Target, a DNA-binding ferritin-like protein: MTENKASQERTPQERFQEEQEHKEHVHHTKINAAAISDHLLGNMHTLHVKLHQYHWYVNGANFFTLHEKFEELYNQNEEWFDKLAERLITSGHKPASTTAEFEKYSMLSEDAINKYAKAEDMVENIIEDFRRTRELTIRAIRLAQDEGDDALEDTLIAFKNDLDKNIWMLQAFIGKEALEDDDAFDEDED

Starting design, a 63-residue minibinder: GMSQEEIDDLMKETLFLLIANGSSDEAFDRFFEAVKDIKSSSSDPETRERAIAALQAMKAALQ

Here is the predicted structure of the unmutated complex.
Amino acid sequence: MTENKASQERTPQERFQEEQEHKEHVHHTKINAAAISDHLLGNMHTLHVKLHQYHWYVNGANFFTLHEKFEELYNQNEEWFDKLAERLITSGHKPASTTAEFEKYSMLSEDAINKYAKAEDMVENIIEDFRRTRELTIRAIRLAQDEGDDALEDTLIAFKNDLDKNIWMLQAFIGKEALEDDDAFDEDED
Amino acid sequence: GMSQEEIDDLMKETLFLLIANGSSDEAFDRFFEAVKDIKSSSSDPETRERAIAALQAMKAALQ
Repeated sequence: MTENKASQERTPQERFQEEQEHKEHVHHTKINAAAISDHLLGNMHTLHVKLHQYHWYVNGANFFTLHEKFEELYNQNEEWFDKLAERLITSGHKPASTTAEFEKYSMLSEDAINKYAKAEDMVENIIEDFRRTRELTIRAIRLAQDEGDDALEDTLIAFKNDLDKNIWMLQAFIGKEALEDDDAFDEDED
Repeated sequence: GMSQEEIDDLMKETLFLLIANGSSDEAFDRFFEAVKDIKSSSSDPETRERAIAALQAMKAALQ
């Protein structure tokens, strides 16, 4: 007989304010996997736009290859965008879900002038974006482990594996090894 | 103070430097806590200012 009357009787505005207050209550000295994941969703939203921009505007000798590759990448990105958001919701989180929230959380940059970039510069920019996203994903994996969220951890590991594969393939396109110029592995020399 | 665009650039540049320097998990944790404080709608102005200053200090130390 008893139902959750609180959620049925409250306005969407009240429910969103309660969500924000709950997030602030768990906000202490330590970040969690859900907070990092909002940044991942923000990045994926930026990548959706950038990969379409590059798909439309790339030119030169490698047009057909890159036109198709950028399309493959934005389709993969769309699948991960949906998978990650749904995994978070099934874990009881309330991920970002509007353009304003995605722009707020994104750690990636976009620029209209990049439509005129050289094809190789477009590829290098996507490699950098994937590497930044990969570092966020590594941190989210660790946090999901610490929180005991096996399913989120599994999803994030699968995403990291796809990022690693995509970085390797794009590096190969520009004639580089998978880890060449990866600043995360660039230990101090002497 | 800083415009929102300048704060966004600070966050993005600081993250790049953390990655480029192979920074510790603790440094990344401090970075994301500062970003959370900056972006929270309930953060008071003093908390936001301390978080911005923390990012500026991280960036300066890593350059």

The site on the target combines a basic patch (Arg132, Arg139, Arg142) with a largely nonpolar surface (Ile31, Ile36, His39, Met107, Leu136) and exposed backbone at Ile31, Lys104 and Leu108. The binder meets it mainly with the first two of its three helices.

All structures and effects on binding described here are computed, and none has been measured in a laboratory. Mutations are always in the binder, and each mutant is built from and compared with the baseline, the best design so far.

## Mutant 1: Lys12Phe/Phe31Tyr/Phe32Met

Binder Lys12 lies against target Met107 and Leu108 and hydrogen-bonds to the Leu108 backbone. Phe31 also touches Met107, while Phe32 nestles among target Ile31, Ile36, His39 and Leu136.

In our computational screen, this mutant is predicted to weaken binding greatly. No reliable pose emerges. Losing the hydrogen bond or the aromatic packing could be responsible, but the effects cannot be separated.

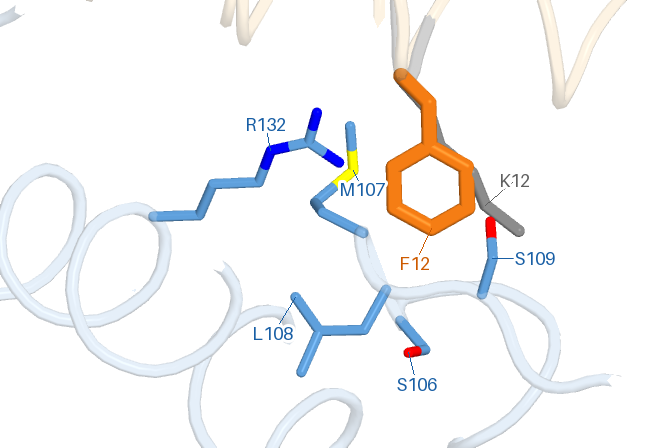
Lys12Phe overlaid on the earlier pose near target Met107 and Leu108, with the old side chain gray, the new one orange and target residues blue. These views use one predicted model apiece and draw its polar contacts as dashes; a bond that most other predictions lack is treated as absent in the text.

## Mutant 2: Asp29Asn/Glu33Lys/Asp37Phe

On binder helix 2, Asp29 forms a salt bridge with target Arg142, Glu33 hydrogen-bonds to the backbone of target Ile31, and Asp37 to target His27.

In silico, affinity falls far below the baseline. The binder cannot be placed with confidence; stripping negative charge from a helix that faces arginines is a plausible cause.

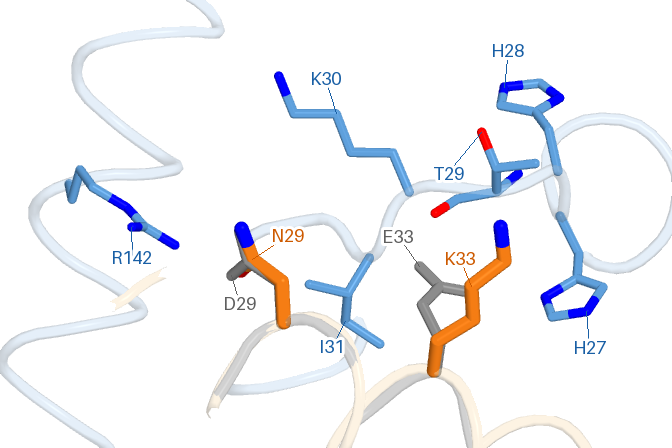
Asp29Asn and Glu33Lys overlaid on the earlier pose, with target Ile31 and Arg142.

## Mutant 3: Phe16Asp/Ala20Glu/Ser40Asn

On binder helix 1, Phe16 rests against target Glu128 and Arg132, and Ala20 grazes target Asp186. The binder's loop residue Ser40 hydrogen-bonds to target Glu24.

If tested, this mutant is expected to come out far ahead, and it becomes the baseline. Asp16 now forms a salt bridge with Arg132. Glu20 touches target Asp183 despite their like charges, and Asn40 keeps only faint contacts. The salt bridge is the likeliest source of the gain, though no mutant isolates it.

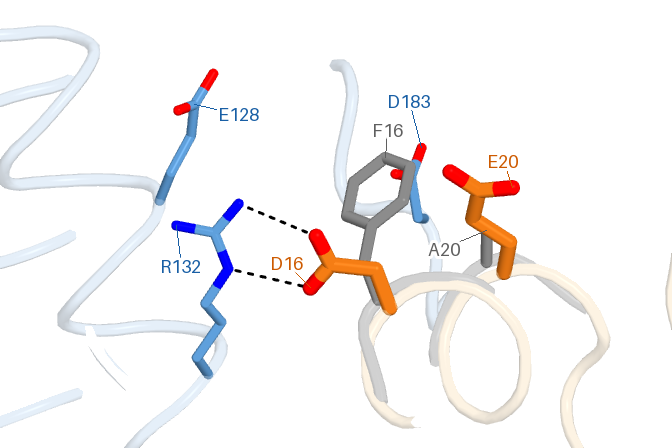
Phe16Asp and Ala20Glu, with target Glu128, Arg132 and Asp183.

## Mutant 4: Lys39Arg

Lys39, at the end of binder helix 2, lies against target His39, Lys104 and Tyr105 and is hydrogen-bonded to Lys104.

The predicted verdict on Lys39Arg is much worse binding, with no dependable pose. Since the charge is preserved, shape probably matters: arginine's broad guanidinium group may not fit where lysine reaches the target backbone.

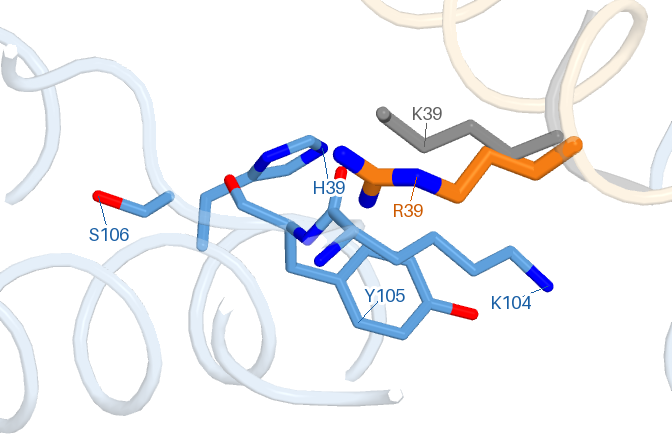
Lys39Arg overlaid on the earlier pose, with target His39, Lys104 and Tyr105.

## Mutant 5: Ser23Gln/Asp25Gln/Phe31Tyr

The binder's loop residue Ser23 brushes target Arg139. On helix 2, Asp25 forms salt bridges with target Arg139 and Arg142, and Phe31 touches target Met107.

The screen predicts much weaker binding. The binder adopts a different pose, with Gln23 and Gln25 hydrogen-bonding to the target backbone between His27 and Ile31, and Tyr31 making no lasting contact. Neutralizing Asp25 may release the binder from the arginines.

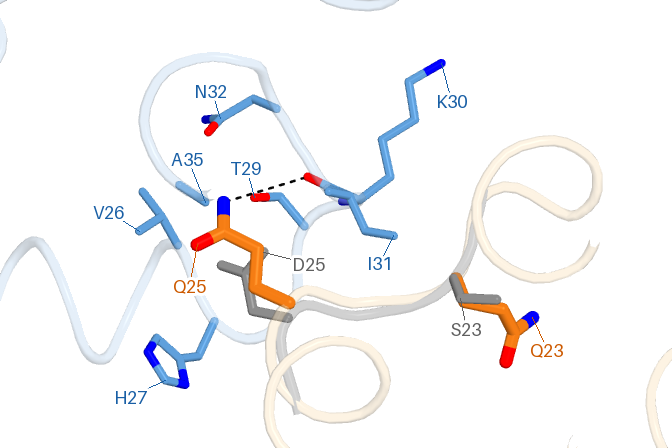
Asp25Gln and Ser23Gln near target His27, Thr29 and Ile31, with the old binder overlaid on the new pose.

## Mutant 6: Phe32Lys

Only binder Phe32 changes, the ring surrounded by target Ile31, Ile36, His39 and Leu136.

Computed affinity drops steeply relative to the baseline, and the pose is uncertain. Lysine probably both forfeits the ring's packing and brings a charge into surroundings that solvate it poorly.

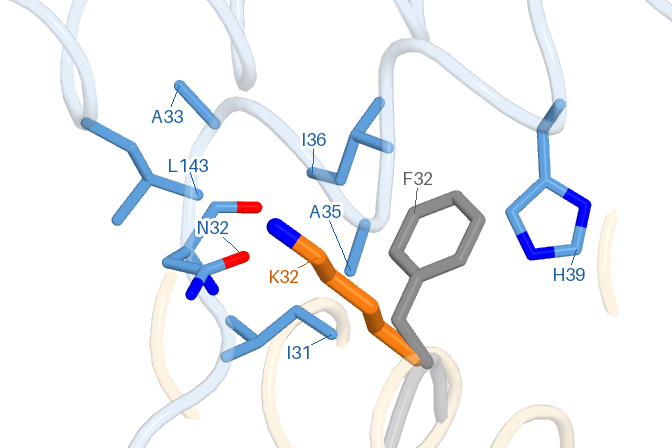
Phe32Lys overlaid on the earlier pose, with target Ile31, Ile36 and His39.

## Mutant 7: Asp25Asn/Asp29Ser/Ser43Leu

Binder Asp25 pairs with target Arg139 and Arg142, while Asp29 pairs with Arg142 and touches target Ile31. Ser43, in a binder loop, just reaches target Glu24.

In a test, this mutant would be expected to finish far behind the baseline. The pose changes: Asn25 bonds to the backbone of target Thr29 and Lys30, and Ser29 and Leu43 find no stable partner. Asparagine is nearly aspartate's shape, which suggests that charge holds the original pose.

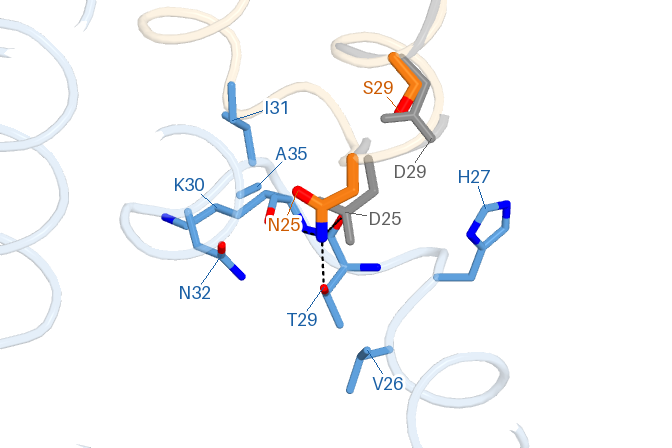
Asp25Asn and Asp29Ser near target Thr29 and Lys30, with the old binder overlaid on the new pose.

## Mutant 8: Asp37Arg

In the baseline, Asp37 on binder helix 2 makes only glancing contact with target His27.

The modelled verdict is much worse binding, without a trustworthy pose. So faint a contact does not explain the loss, although reversing a charge could disturb the electrostatics over a longer range.

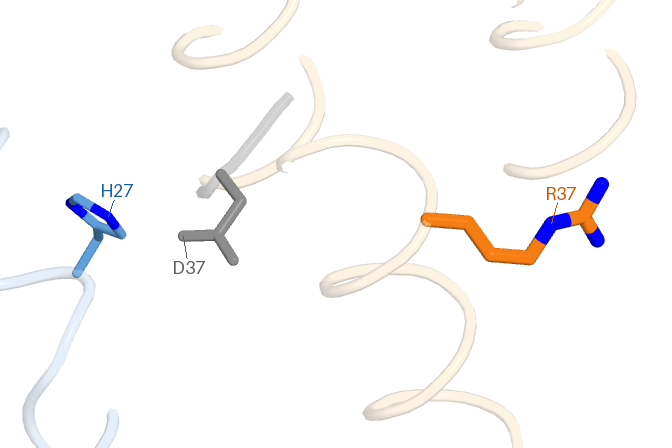
Asp37Arg overlaid on the earlier pose, with target His27.

## Mutant 9: Glu5Ala/Glu13Gln/Pro45Glu

Glu5 and Glu13 sit on binder helix 1 and Pro45 on helix 3. None is in regular contact with the target.

Our screen predicts stronger binding, and all three mutations enter the baseline. The new residues do not engage the target either, so contacts offer no explanation. An effect on helix stability is possible.

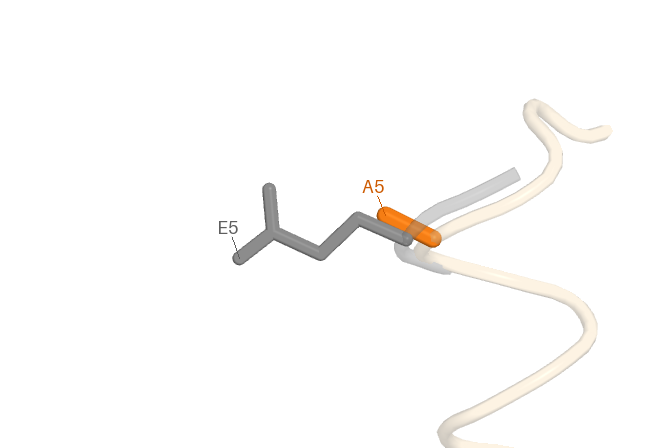
Glu5Ala, with no target residue near enough to draw.

## Mutant 10: Asp25Gly/Phe28Glu/Glu33Asp

Binder Asp25 bridges target Arg139 and Arg142, and Phe28 leans on Arg139. Binder Glu33 touches target Ile31 and hydrogen-bonds to its backbone.

In silico, affinity declines sharply from the baseline, and no convincing pose is found. Each change could contribute: glycine removes salt bridges and favors helices poorly, glutamate lacks the ring's flat surface, and aspartate shortens the reach to Ile31.

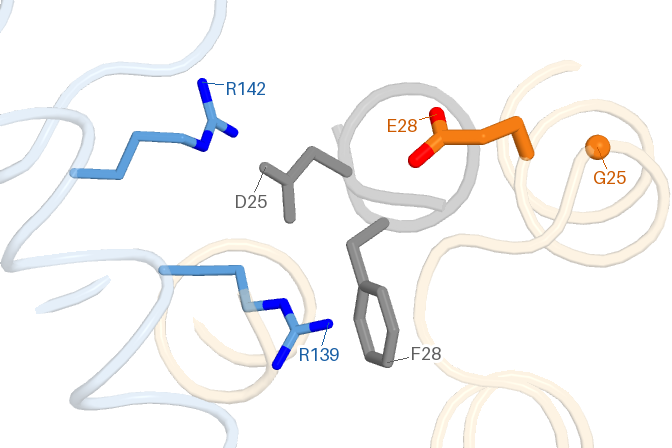
Asp25Gly and Phe28Glu overlaid on the earlier pose, with target Arg139 and Arg142.

## Mutant 11: Asp16Glu/Asp29Glu/Asp37Glu

Each acid grows by one methylene group. Beforehand, binder Asp16 pairs with target Arg132, Asp29 with target Arg142, and Asp37 skims target His27 and His28.

If tested, this mutant is expected to trail the baseline. Glu16 keeps its salt bridge but approaches the like charge of target Asp183. Glu29 still touches target Ile31 but loses Arg142, and Glu37 has no persistent contact. Side-chain length apparently matters even when charge is conserved.

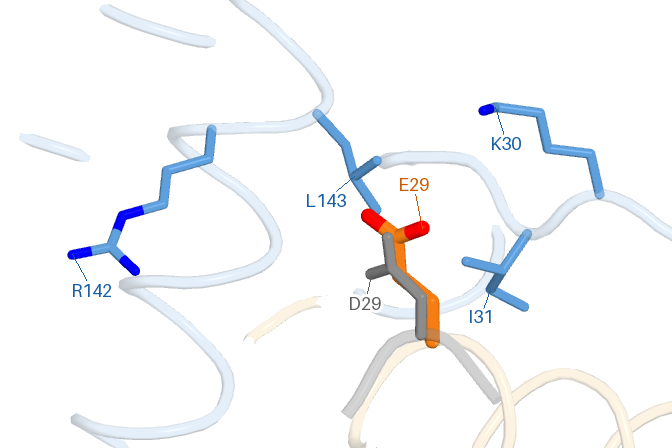
Asp29Glu, with target Ile31 and Arg142.

## Mutant 12: Glu33Asp/Val35Ala/Thr47Val

Binder Glu33 both packs against and hydrogen-bonds to target Ile31. Val35 lightly touches target His39, and Thr47, on helix 3, grazes target His27 and His28.

The computed verdict is much worse binding. Asp33 retains the hydrogen bond but not the packing, and Ala35 still brushes His39. Binder Val47 and Met11 gain packing against target His27 and Met107, respectively. Looser contact with Ile31 may contribute, but hardly accounts for so large a loss.

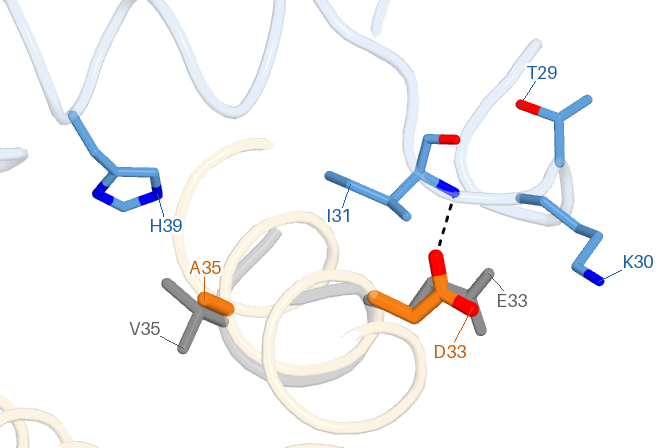
Glu33Asp and Val35Ala, with target Ile31 and His39.

## Mutant 13: Phe28Asp/Lys39Gln/Ser42Asn

Binder Phe28 rests on target Arg139, Lys39 engages target His39, Lys104 and Tyr105, and the loop residue Ser42 hydrogen-bonds to target Glu24.

The screen predicts a large loss of binding and leaves the pose unresolved. As in mutant 10, an acid replaces Phe28, hinting that Arg139 is better served here by a ring, though the loss of Lys39 could equally be responsible.

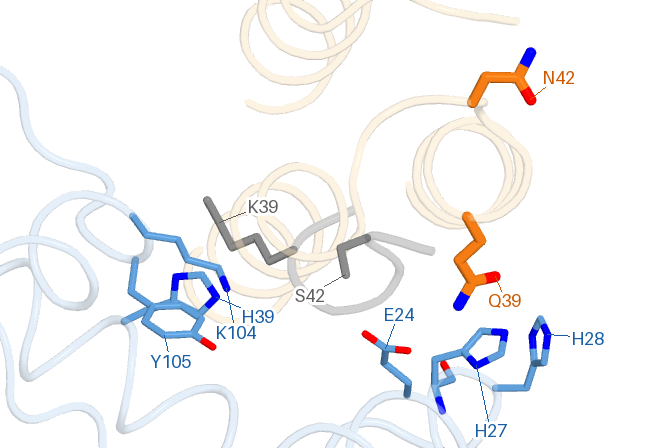
Lys39Gln and Ser42Asn overlaid on the earlier pose, with target Glu24, His39 and Lys104.

## Mutant 14: Ile52Leu

Ile52, on binder helix 3, has no sustained contact with the target.

Modelled affinity for Ile52Leu lies far below the baseline. The pose shifts, and binder Asp29 loses its packing, and Glu33 its hydrogen bond, with target Ile31. Moving the side chain's branch point may alter how the binder's helices fit together, and thus how helix 2 is presented.

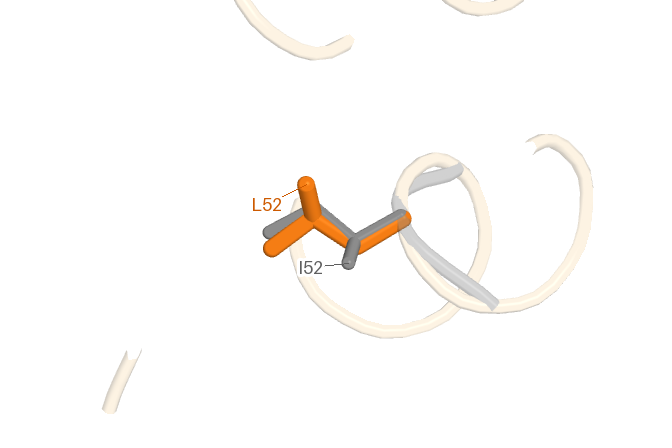
Ile52Leu, with the old binder overlaid on the new pose and no target residue close enough to show.

## Mutant 15: Lys59Arg

Lys59 lies late in binder helix 3, without a steady partner on the target.

A test is expected to put Lys59Arg about level with the baseline, and it is not kept. Arg59 also stays off the target, which probably explains why a swap so costly at position 39 is tolerated here.

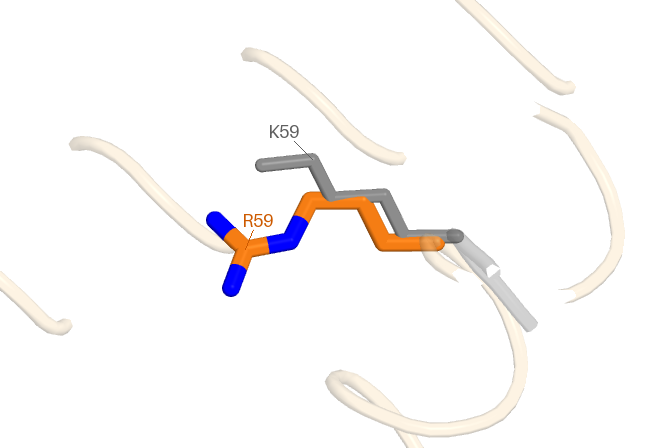
Lys59Arg, with no target residue within drawing range.

## Mutant 16: Gln4Glu

Gln4, near the start of binder helix 1, makes no consistent contact with the target.

The predicted verdict on Gln4Glu is improved binding, and the mutation is kept. Glu4 gains no contact that would explain this. A negative charge near a helix's N-terminus can stabilize it, which may be the reason.

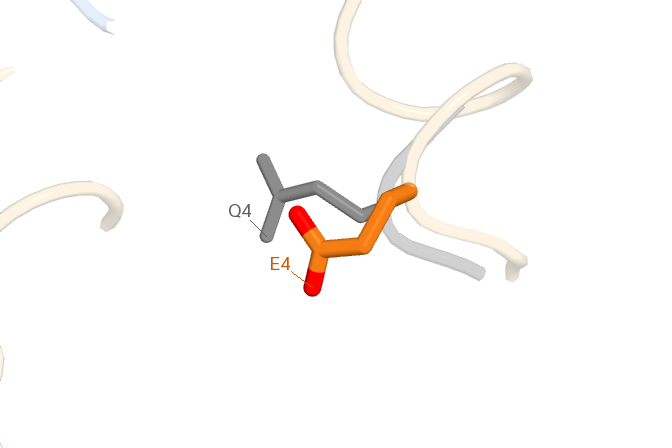
Gln4Glu, with no target residue close enough to appear.

## What the predictions favor

The best design overall is mutant 16, which carries Gln4Glu/Glu5Ala/Glu13Gln/Phe16Asp/Ala20Glu/Ser40Asn/Pro45Glu. It is predicted to bind far better than the start, with a confidently modelled interface.

Final design: GMSEAEIDDLMKQTLDLLIENGSSDEAFDRFFEAVKDIKNSSSDEETRERAIAALQAMKAALQ

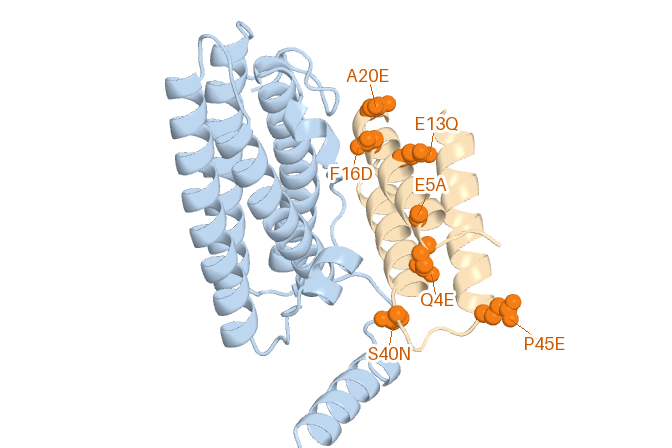
The final complex, with the target pale blue, the binder pale orange and side chains that differ from the start as orange spheres.

The predictions favor short acids facing the target's arginines: binder Asp16 at Arg132, Asp25 at Arg139 and Arg142, and Asp29 at Arg142. They also favor nonpolar packing, with binder Phe32 among target Ile31, Ile36, His39 and Leu136, binder Phe28 on target Arg139, and binder Leu15 and Phe31 on target Met107. Long polar residues, binder Lys12, Glu33 and Lys39, supply hydrogen bonds to target Leu108, Ile31 and Lys104, respectively. Of these positions, only 32 and 39 are probed by single mutations.

The changes to avoid are neutralizing or lengthening those aspartates as a group, replacing Phe28 or Phe32 with a charged residue, and placing arginine at 37 or 39. Away from the interface, the predictions prefer isoleucine to leucine at binder position 52 and glutamate to glutamine at position 4, so even residues that make no target contact need to be chosen with care.